Student: What is the target, and where does the binder sit?

Tutor: It is a DUF3461 domain-containing protein from Pseudomonadota. The site spans a helical surface of hydrophobic and charged residues, neighboring strands and nearby loops. The binder has 78 residues in three helices. All structures and outcomes here are computed predictions about the interface, not measurements.

Student: The target sequence is: MSALQSLGVKSLGNIDHYTVRSERDFDVLKIYHRREKGDLFQKSEKFKFHRSIKPQKDFSSDDYRQVSEVSPMLVKVMDELDTITQKDFVERNAKETILSDLRHLEKVVANKVAEIEQQLEKL

The starting binder is: SEEEKIIQRIINEFYKLLRALKKRKLSGRQVRIVYEAFSPLFSSLLKIIRKLGDMRFYRELSNFIGEFEDFLEEKEAQ

A model of the two together, with the target as the first chain:
């Protein structure tokens, strides 16, 4: 049984991406599903993971301070999500591919933001 | 690094978008339409950052997306 199944994720076959947002003593995992035909909005599921609190000696004051650590379960879940969302990994020229993808994405994002800003100016 | 510079510029564009949306009196539906139009771009960038193994940028982008979603939820509740 996978960690994702243990969480009760409704559908493993249509996961698109995920986010991990830090809140106080928790990390919030949000799993986004691919839009189905006819859906106006992307569906998502939220899961909260308690962070582990450990004392750590403060070298400057000889006192202890509390340091929070990411839940081991969240780490396992993220590893499984990476497998699902990243597909097969191709190592050859991986850095060149990443840089090329980033340059392309930057152009697309900048163009789309400019389009929205222009539309907003006409309101 | 060059990758980090590009990632930061993209995130800056996203913040620019959210600021522009907040300056207008938009309905929740209007904000939702913009959010959904950008969701594939969020997905693409998250996947690239994950390939790089850069957890700082991953959390930063996650936090931004959460801020956008908080704004959207506020507008939809009105």
């Amino acid at each position: 049984m996978s960690a994702l199944q243990s969480l009760g994720v409704k559908s493993l076959g249509n996961i698109d991406h995920y986010t991990v947002r830090s809140e106080r003593d928790f990390d919030v995992l949000k799993i986004y599903h691919r839009r189905e035909k006819g859906d106006l909005f992307q569906k998502s599921e939220k899961f909260k993971f308690h962070r582990s609190i450990k004392p750590q000696k403060d070298f400057s004051s000889d006192d202890y301070r509390q340091v929070s650590e990411v839940s081991p379960m969240l780490v396992k879940v993220m590893d499984e999500l990476d497998t699902i969302t990243q597909k097969d990994f191709v190592e050859r020229n991986a850095k060149e591919t990443i840089l090329s993808d980033l340059r392309h994405l930057e152009k697309v994002v900048a163009n789309k933001v400019a389009e929205i800003e222009q539309q907003l100016e006409k309101l | 690094s060059e990758e980090e510079k590009i990632i930061q510029r993209i995130i800056n564009e996203f913040y620019k978008l959210l600021r522009a949306l907040k300056k207008r009196k938009l309905s929740g539906r209007q904000v939702r339409i913009v959010y959904e139009a950008f969701s594939p771009l969020f997905s693409s960038l998250l996947k690239i950052i994950r390939k790089l193994g850069d957890m700082r940028f991953y959390r930063e982008l996650s936090n931004f997306i959460g801020e956008f979603e908080d704004f959207l939820e506020e507008k939809e509740a009105q």

What does mutating the binder with Ile10Arg + Lys16Asn + Leu26Phe do?

Tutor: It is predicted to be strongly deleterious. Originally, Ile10 lies against target Leu105, Glu106 and Val109, Lys16 forms a salt bridge with target Glu117, and Leu26 meets target Leu120. The candidate cannot be placed reliably, so burying arginine's charge is only a possible cause.

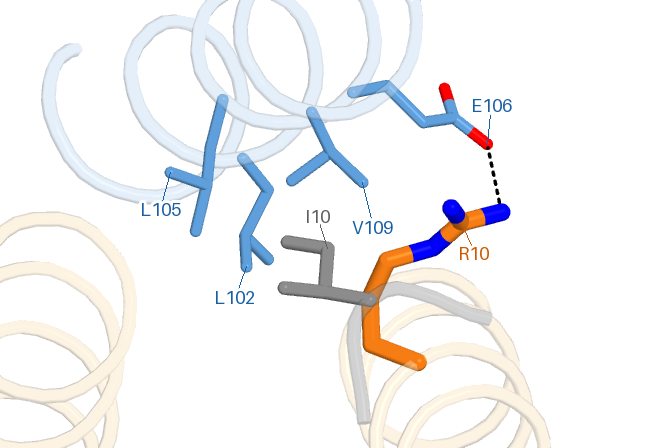
Ile10Arg beside target Leu105, Glu106 and Val109, with the old side chain gray, the new orange and target residues blue. Only one of the repeated predictions is pictured each time, with dashes for its possible hydrogen bonds; the discussion ignores those that don't recur across predictions.

Student: What about Val34Met + Leu52Tyr?

Tutor: The pair is predicted to be neutral. Both larger side chains keep their partners, target Ile116 and Ile98 respectively, while binder Leu41 loses much of its packing.

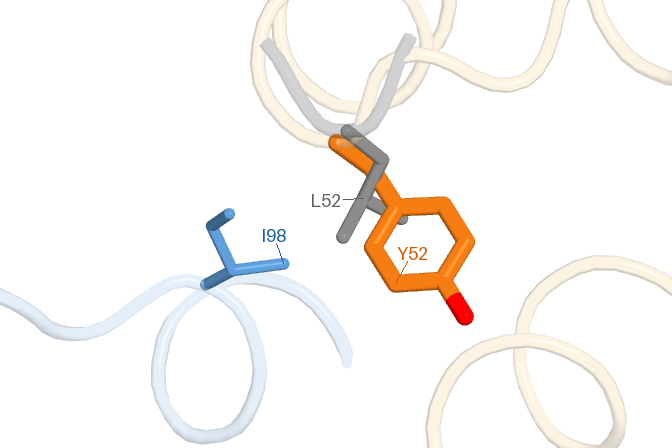
Leu52Tyr beside target Ile98.

Student: And Glu2Asp + Tyr35Thr + Leu46Ile?

Tutor: Predicted binding hardly changes. Asp2 eases away from target Leu99, Thr35 finds target Leu40 and Phe41, and Ile46 touches target Thr19 as well as His17. Losses elsewhere may offset the gains.

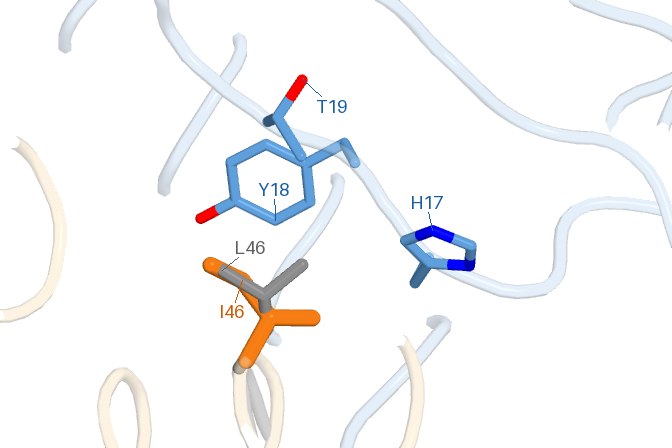
Leu46Ile near target His17, Tyr18 and Thr19.

Student: How does Ile10Phe + Leu26Trp fare?

Tutor: It is a poorer predicted binder. Both aromatics retain the old partners, but binder Phe14 loses target Val109, and binder Lys16 loses its salt bridge. The extra bulk may disturb how the first helix sits.

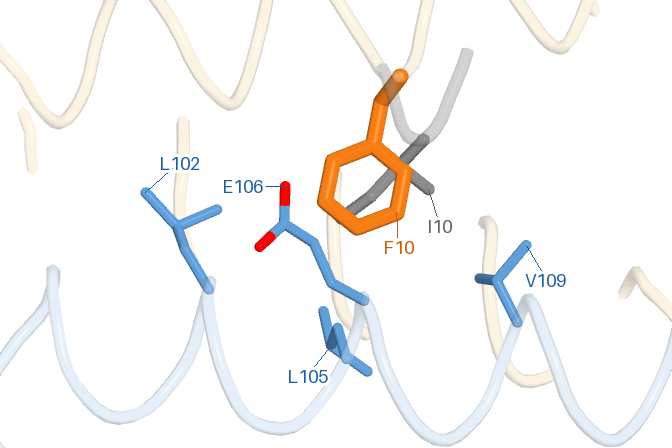
Ile10Phe among target Leu105, Glu106 and Val109.

Student: What happens with Ile6Val + Phe38Trp?

Tutor: This is predicted to be harmless, without being helpful. The smaller Val6 still reaches target Leu102 and Glu106. Trp38 keeps target Lys112 and Val113 but gives up Ile116.

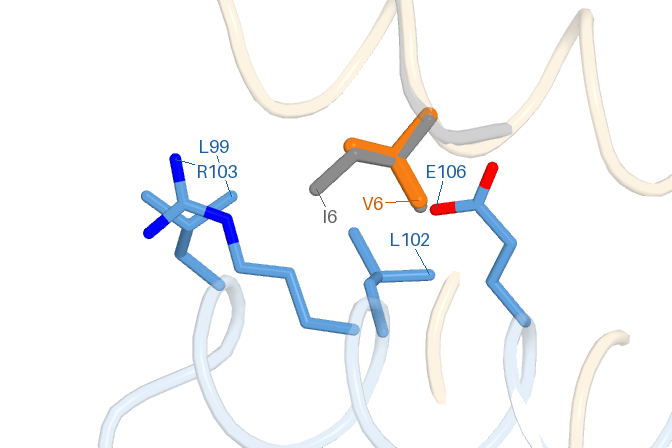
Ile6Val near target Leu102 and Glu106.

Student: And Ser44Glu + Ile48Lys?

Tutor: The prediction is neutral. Position 44 stays against target Leu105, and Lys48 keeps target Asp101 and Leu102 while adding Phe89. Lysine's long carbon chain may stand in for isoleucine.

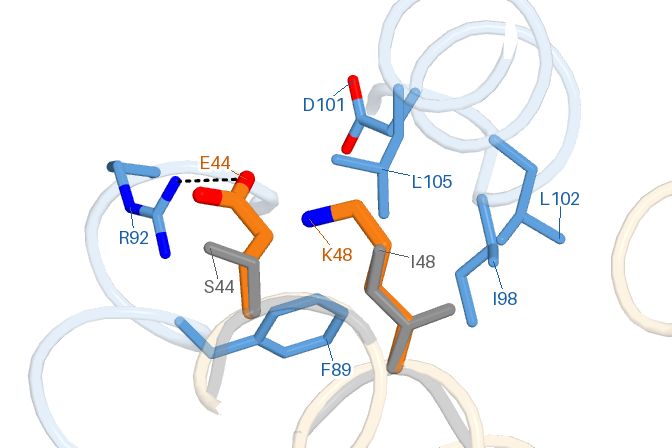
Ser44Glu + Ile48Lys with target Phe89, Asp101, Leu102 and Leu105.

Student: What of Arg32Leu + Leu52Tyr + Arg59Tyr?

Tutor: It is a comparable predicted binder. Leu32 adds target Leu40 to Phe41, and Tyr52 keeps target Ile98. Tyr59 trades a salt bridge with target Asp27 for a hydrogen bond, lies along the strand and removes a positive charge near target Arg51. These changes may cancel.

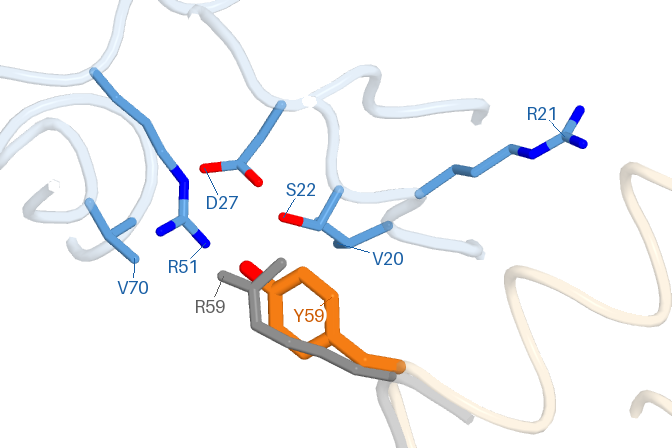
Arg59Tyr near target Ser22, Asp27 and Arg51.

Student: How about Leu17Asp + Glu36Leu + Ser43Asn?

Tutor: That is predicted to be harmful. Leu17 rests against target Val113 and Ile116, whereas aspartate, poorly suited to a hydrophobic patch, only grazes Val113. The other mutations lose hydrogen bonds to target Gln42's backbone and Asp16, so the blame may be shared.

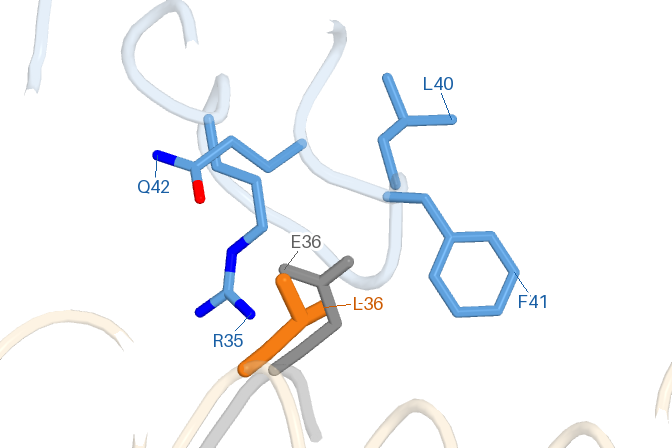
Glu36Leu beside target Phe41 and Gln42.

Student: And Gln8Glu + Lys16Arg?

Tutor: These are predicted to be neutral. Position 8 has no lasting target contact either way. Arg16 stays positive, preserving the salt bridge to target Glu117, and also reaches Val113.

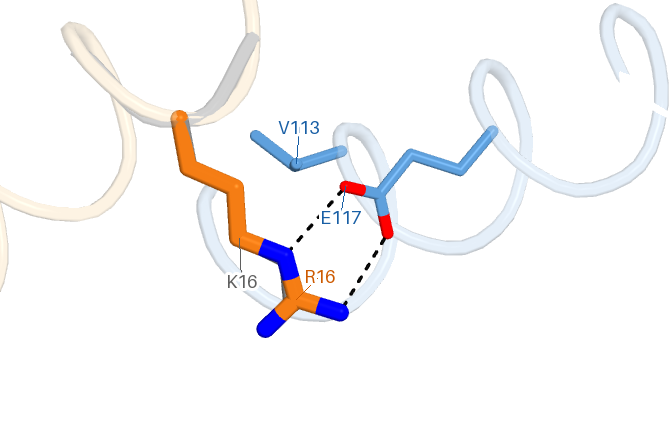
Lys16Arg with target Val113 and Glu117.

Student: What does Leu21Lys + Tyr35His + Phe38Trp do?

Tutor: It gives a far poorer predicted binder, with no trustworthy placement. Trp38 is tolerated in an earlier candidate and Tyr35 only brushes target Tyr32, so suspicion falls on charging position 21, where leucine covers target Leu120.

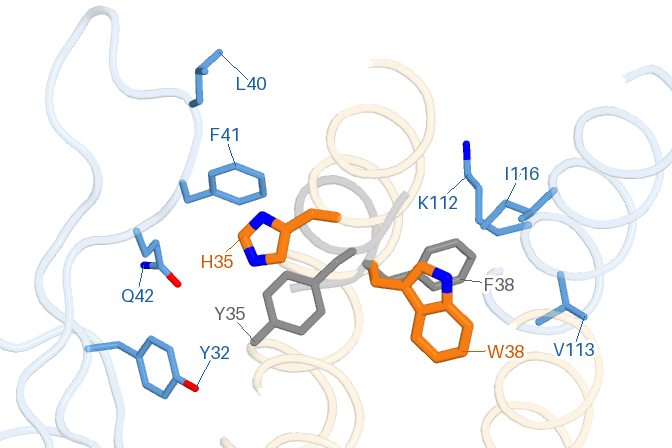
Tyr35His + Phe38Trp with target Tyr32, Phe41, Val113 and Ile116.

Student: And Glu2Tyr + Glu36Val?

Tutor: Predicted binding is about level, so the start remains the running best. Tyr2 has little hold on target Leu99. Val36 exchanges target Phe41 and Gln42 for Leu40, which binder Arg32 now also engages, perhaps compensating.

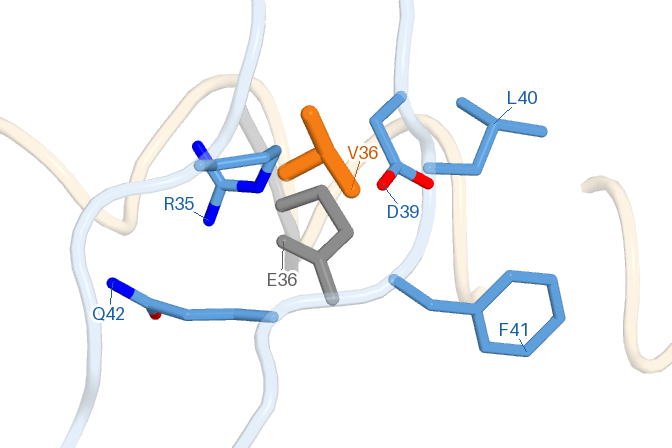
Glu36Val near target Leu40, Phe41 and Gln42.

Student: What about Ser62Leu + Glu67Asp?

Tutor: This is predicted to be beneficial and becomes the running best. Position 62 shifts from target Thr19 and Val20 to Val20 and Ser22, losing its hydrogen bond to the target backbone. Position 67 loses a faint contact with target Arg21. The contacts do not explain the gain.

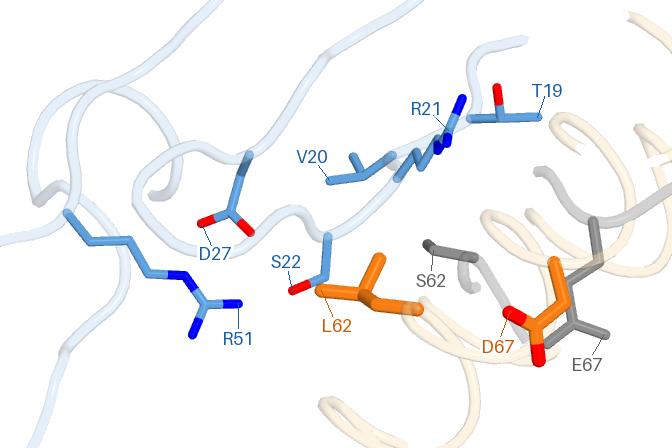
Ser62Leu + Glu67Asp beside target Thr19, Val20, Arg21 and Ser22.

Student: From there, what does Ile6Val + Lys51Phe + Leu62Ser do?

Tutor: It yields a better predicted binder, and all three carry forward alongside Asp67. Where Lys51 meets only target Ile98, phenylalanine also reaches Phe89 and Lys95, plausibly a better hydrophobic fit. Val6 adds target Arg103, and Ser62 regains its hydrogen bond to target Val20. No mutation can take sole credit.

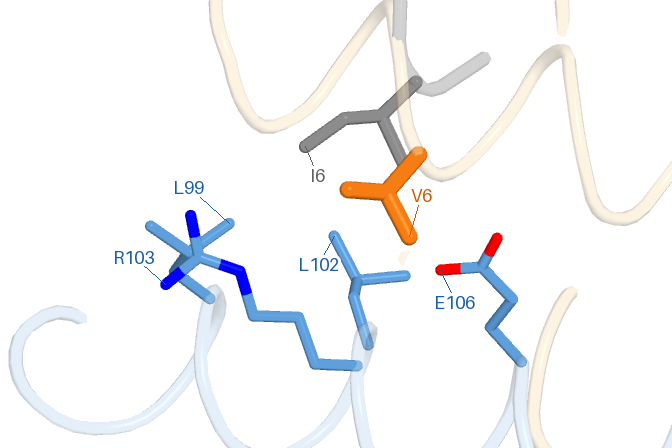
Ile6Val with target Leu102, Arg103 and Glu106.

Student: And Glu2Pro + Glu3Lys + Phe51Met?

Tutor: That is predicted to be very harmful. Pro2 loses glutamate's salt bridge to target Arg103, Lys3 adds target Leu99 but reverses a charge, and Met51 loses target Lys95. Both the lost acids and the lost ring could matter.

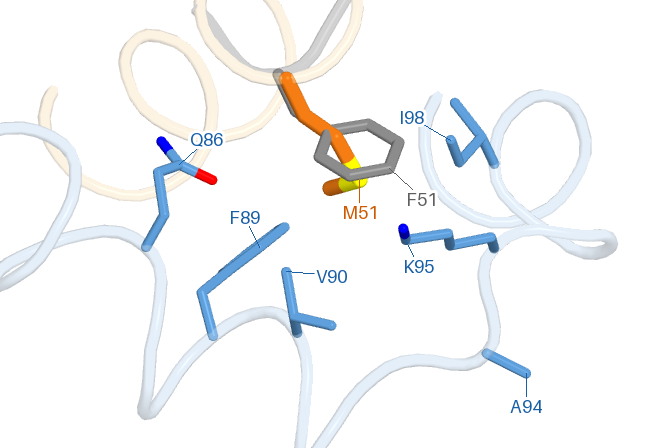
Phe51Met among target Phe89, Lys95 and Ile98.

Student: How does Arg32Ala + Ser43Ala fare?

Tutor: The pair is predicted to be helpful and joins the running best. The alanines keep target Phe41 and His17 respectively, although serine's hydrogen bond to target Asp16 goes. No new contact explains this, but alanine's preference for helices may contribute.

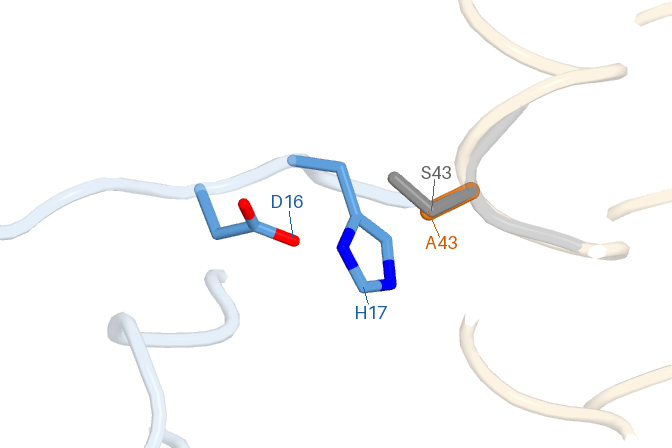
Ser43Ala beside target Asp16 and His17.

Student: What about Ile10Thr + Val34Ile?

Tutor: The predicted effect is neutral. Thr10 keeps target Val109 but loses Leu105 and Glu106, while Ile34 firms up a marginal contact with target Ile116, possibly balancing the loss.

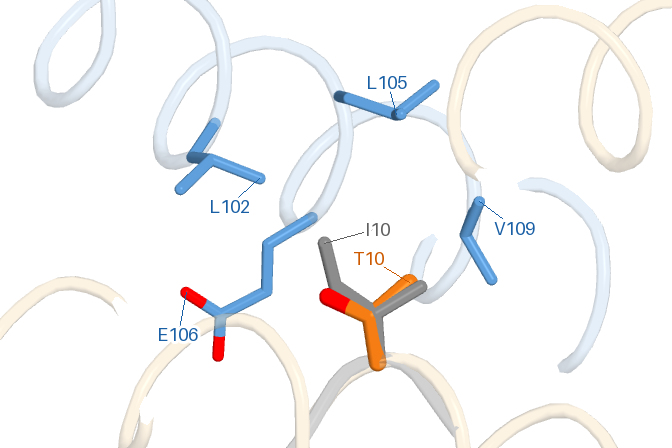
Ile10Thr near target Leu105, Glu106 and Val109.

Student: And Ala43Gln + Ser62Tyr?

Tutor: Together they are predicted to be deleterious. Gln43 still touches target His17, and Tyr62 hydrogen-bonds to the backbone of target Tyr18 instead of Val20. Contacts with target Phe41 and Gln42 disappear, suggesting that the larger side chains shift the binder.

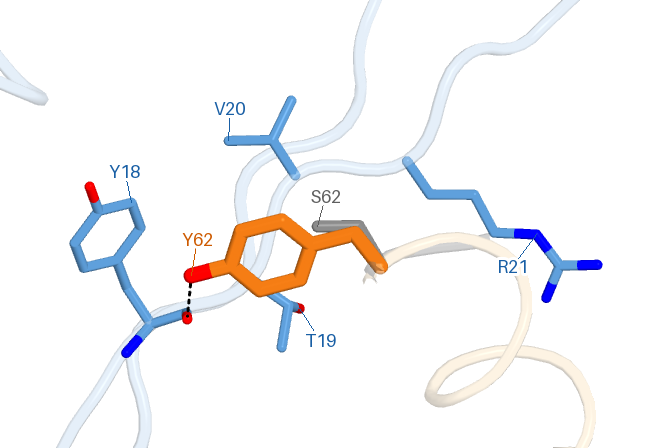
Ser62Tyr beside target Tyr18, Thr19 and Val20.

Student: What happens with Ser39Asp + Ser62His?

Tutor: This candidate is a poorer predicted binder. The serines hydrogen-bond to target Gln42 and Val20 respectively, but neither replacement holds a stable contact. Packing against target Phe41 and His17 also suffers.

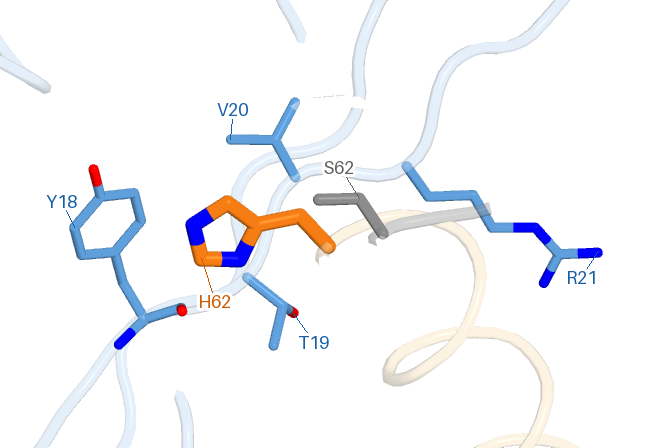
Ser62His near target Thr19 and Val20.

Student: Which design is best overall?

Tutor: The one carrying Ile6Val + Arg32Ala + Ser43Ala + Lys51Phe + Glu67Asp, a far better predicted binder than the start. Its sequence is: SEEEKVIQRIINEFYKLLRALKKRKLSGRQVAIVYEAFSPLFASLLKIIRFLGDMRFYRELSNFIGDFEDFLEEKEAQ

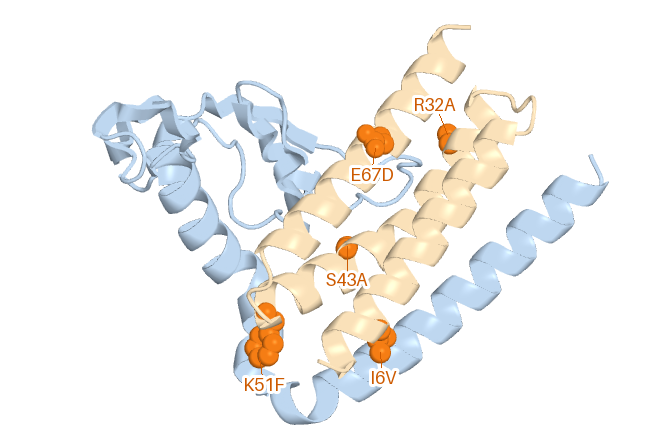
The final complex, with the target pale blue, the binder pale orange and side chains differing from the start as orange spheres.

Student: So what does this target want from a binder?

Tutor: The predictions favor a hydrophobic stripe along the target helix from Ile98 to Leu120, supplied by binder Val6, Ile10, Leu17, Leu21, Leu26, Phe38 and Leu41, with aromatic Phe51 near target Phe89. Complementary charges surround it: binder Glu2, Arg9 and Lys16 pair with target Arg103, Glu106 and Glu117. On the strands, binder Asp67 and Asp70 meet target Arg21 in the best design. Small residues suit binder positions 32, 39, 43 and 62, with the serines supplying hydrogen bonds, although leucine at 62 also appears in an improved candidate.

Because the mutations come in groups, individual preferences remain inferences. Still, the predictions favor avoiding charge at binder positions 10, 17 and 21, aromatic bulk at 10, 26 and 62, and losing the acids at 2 and 3 together with the ring at 51.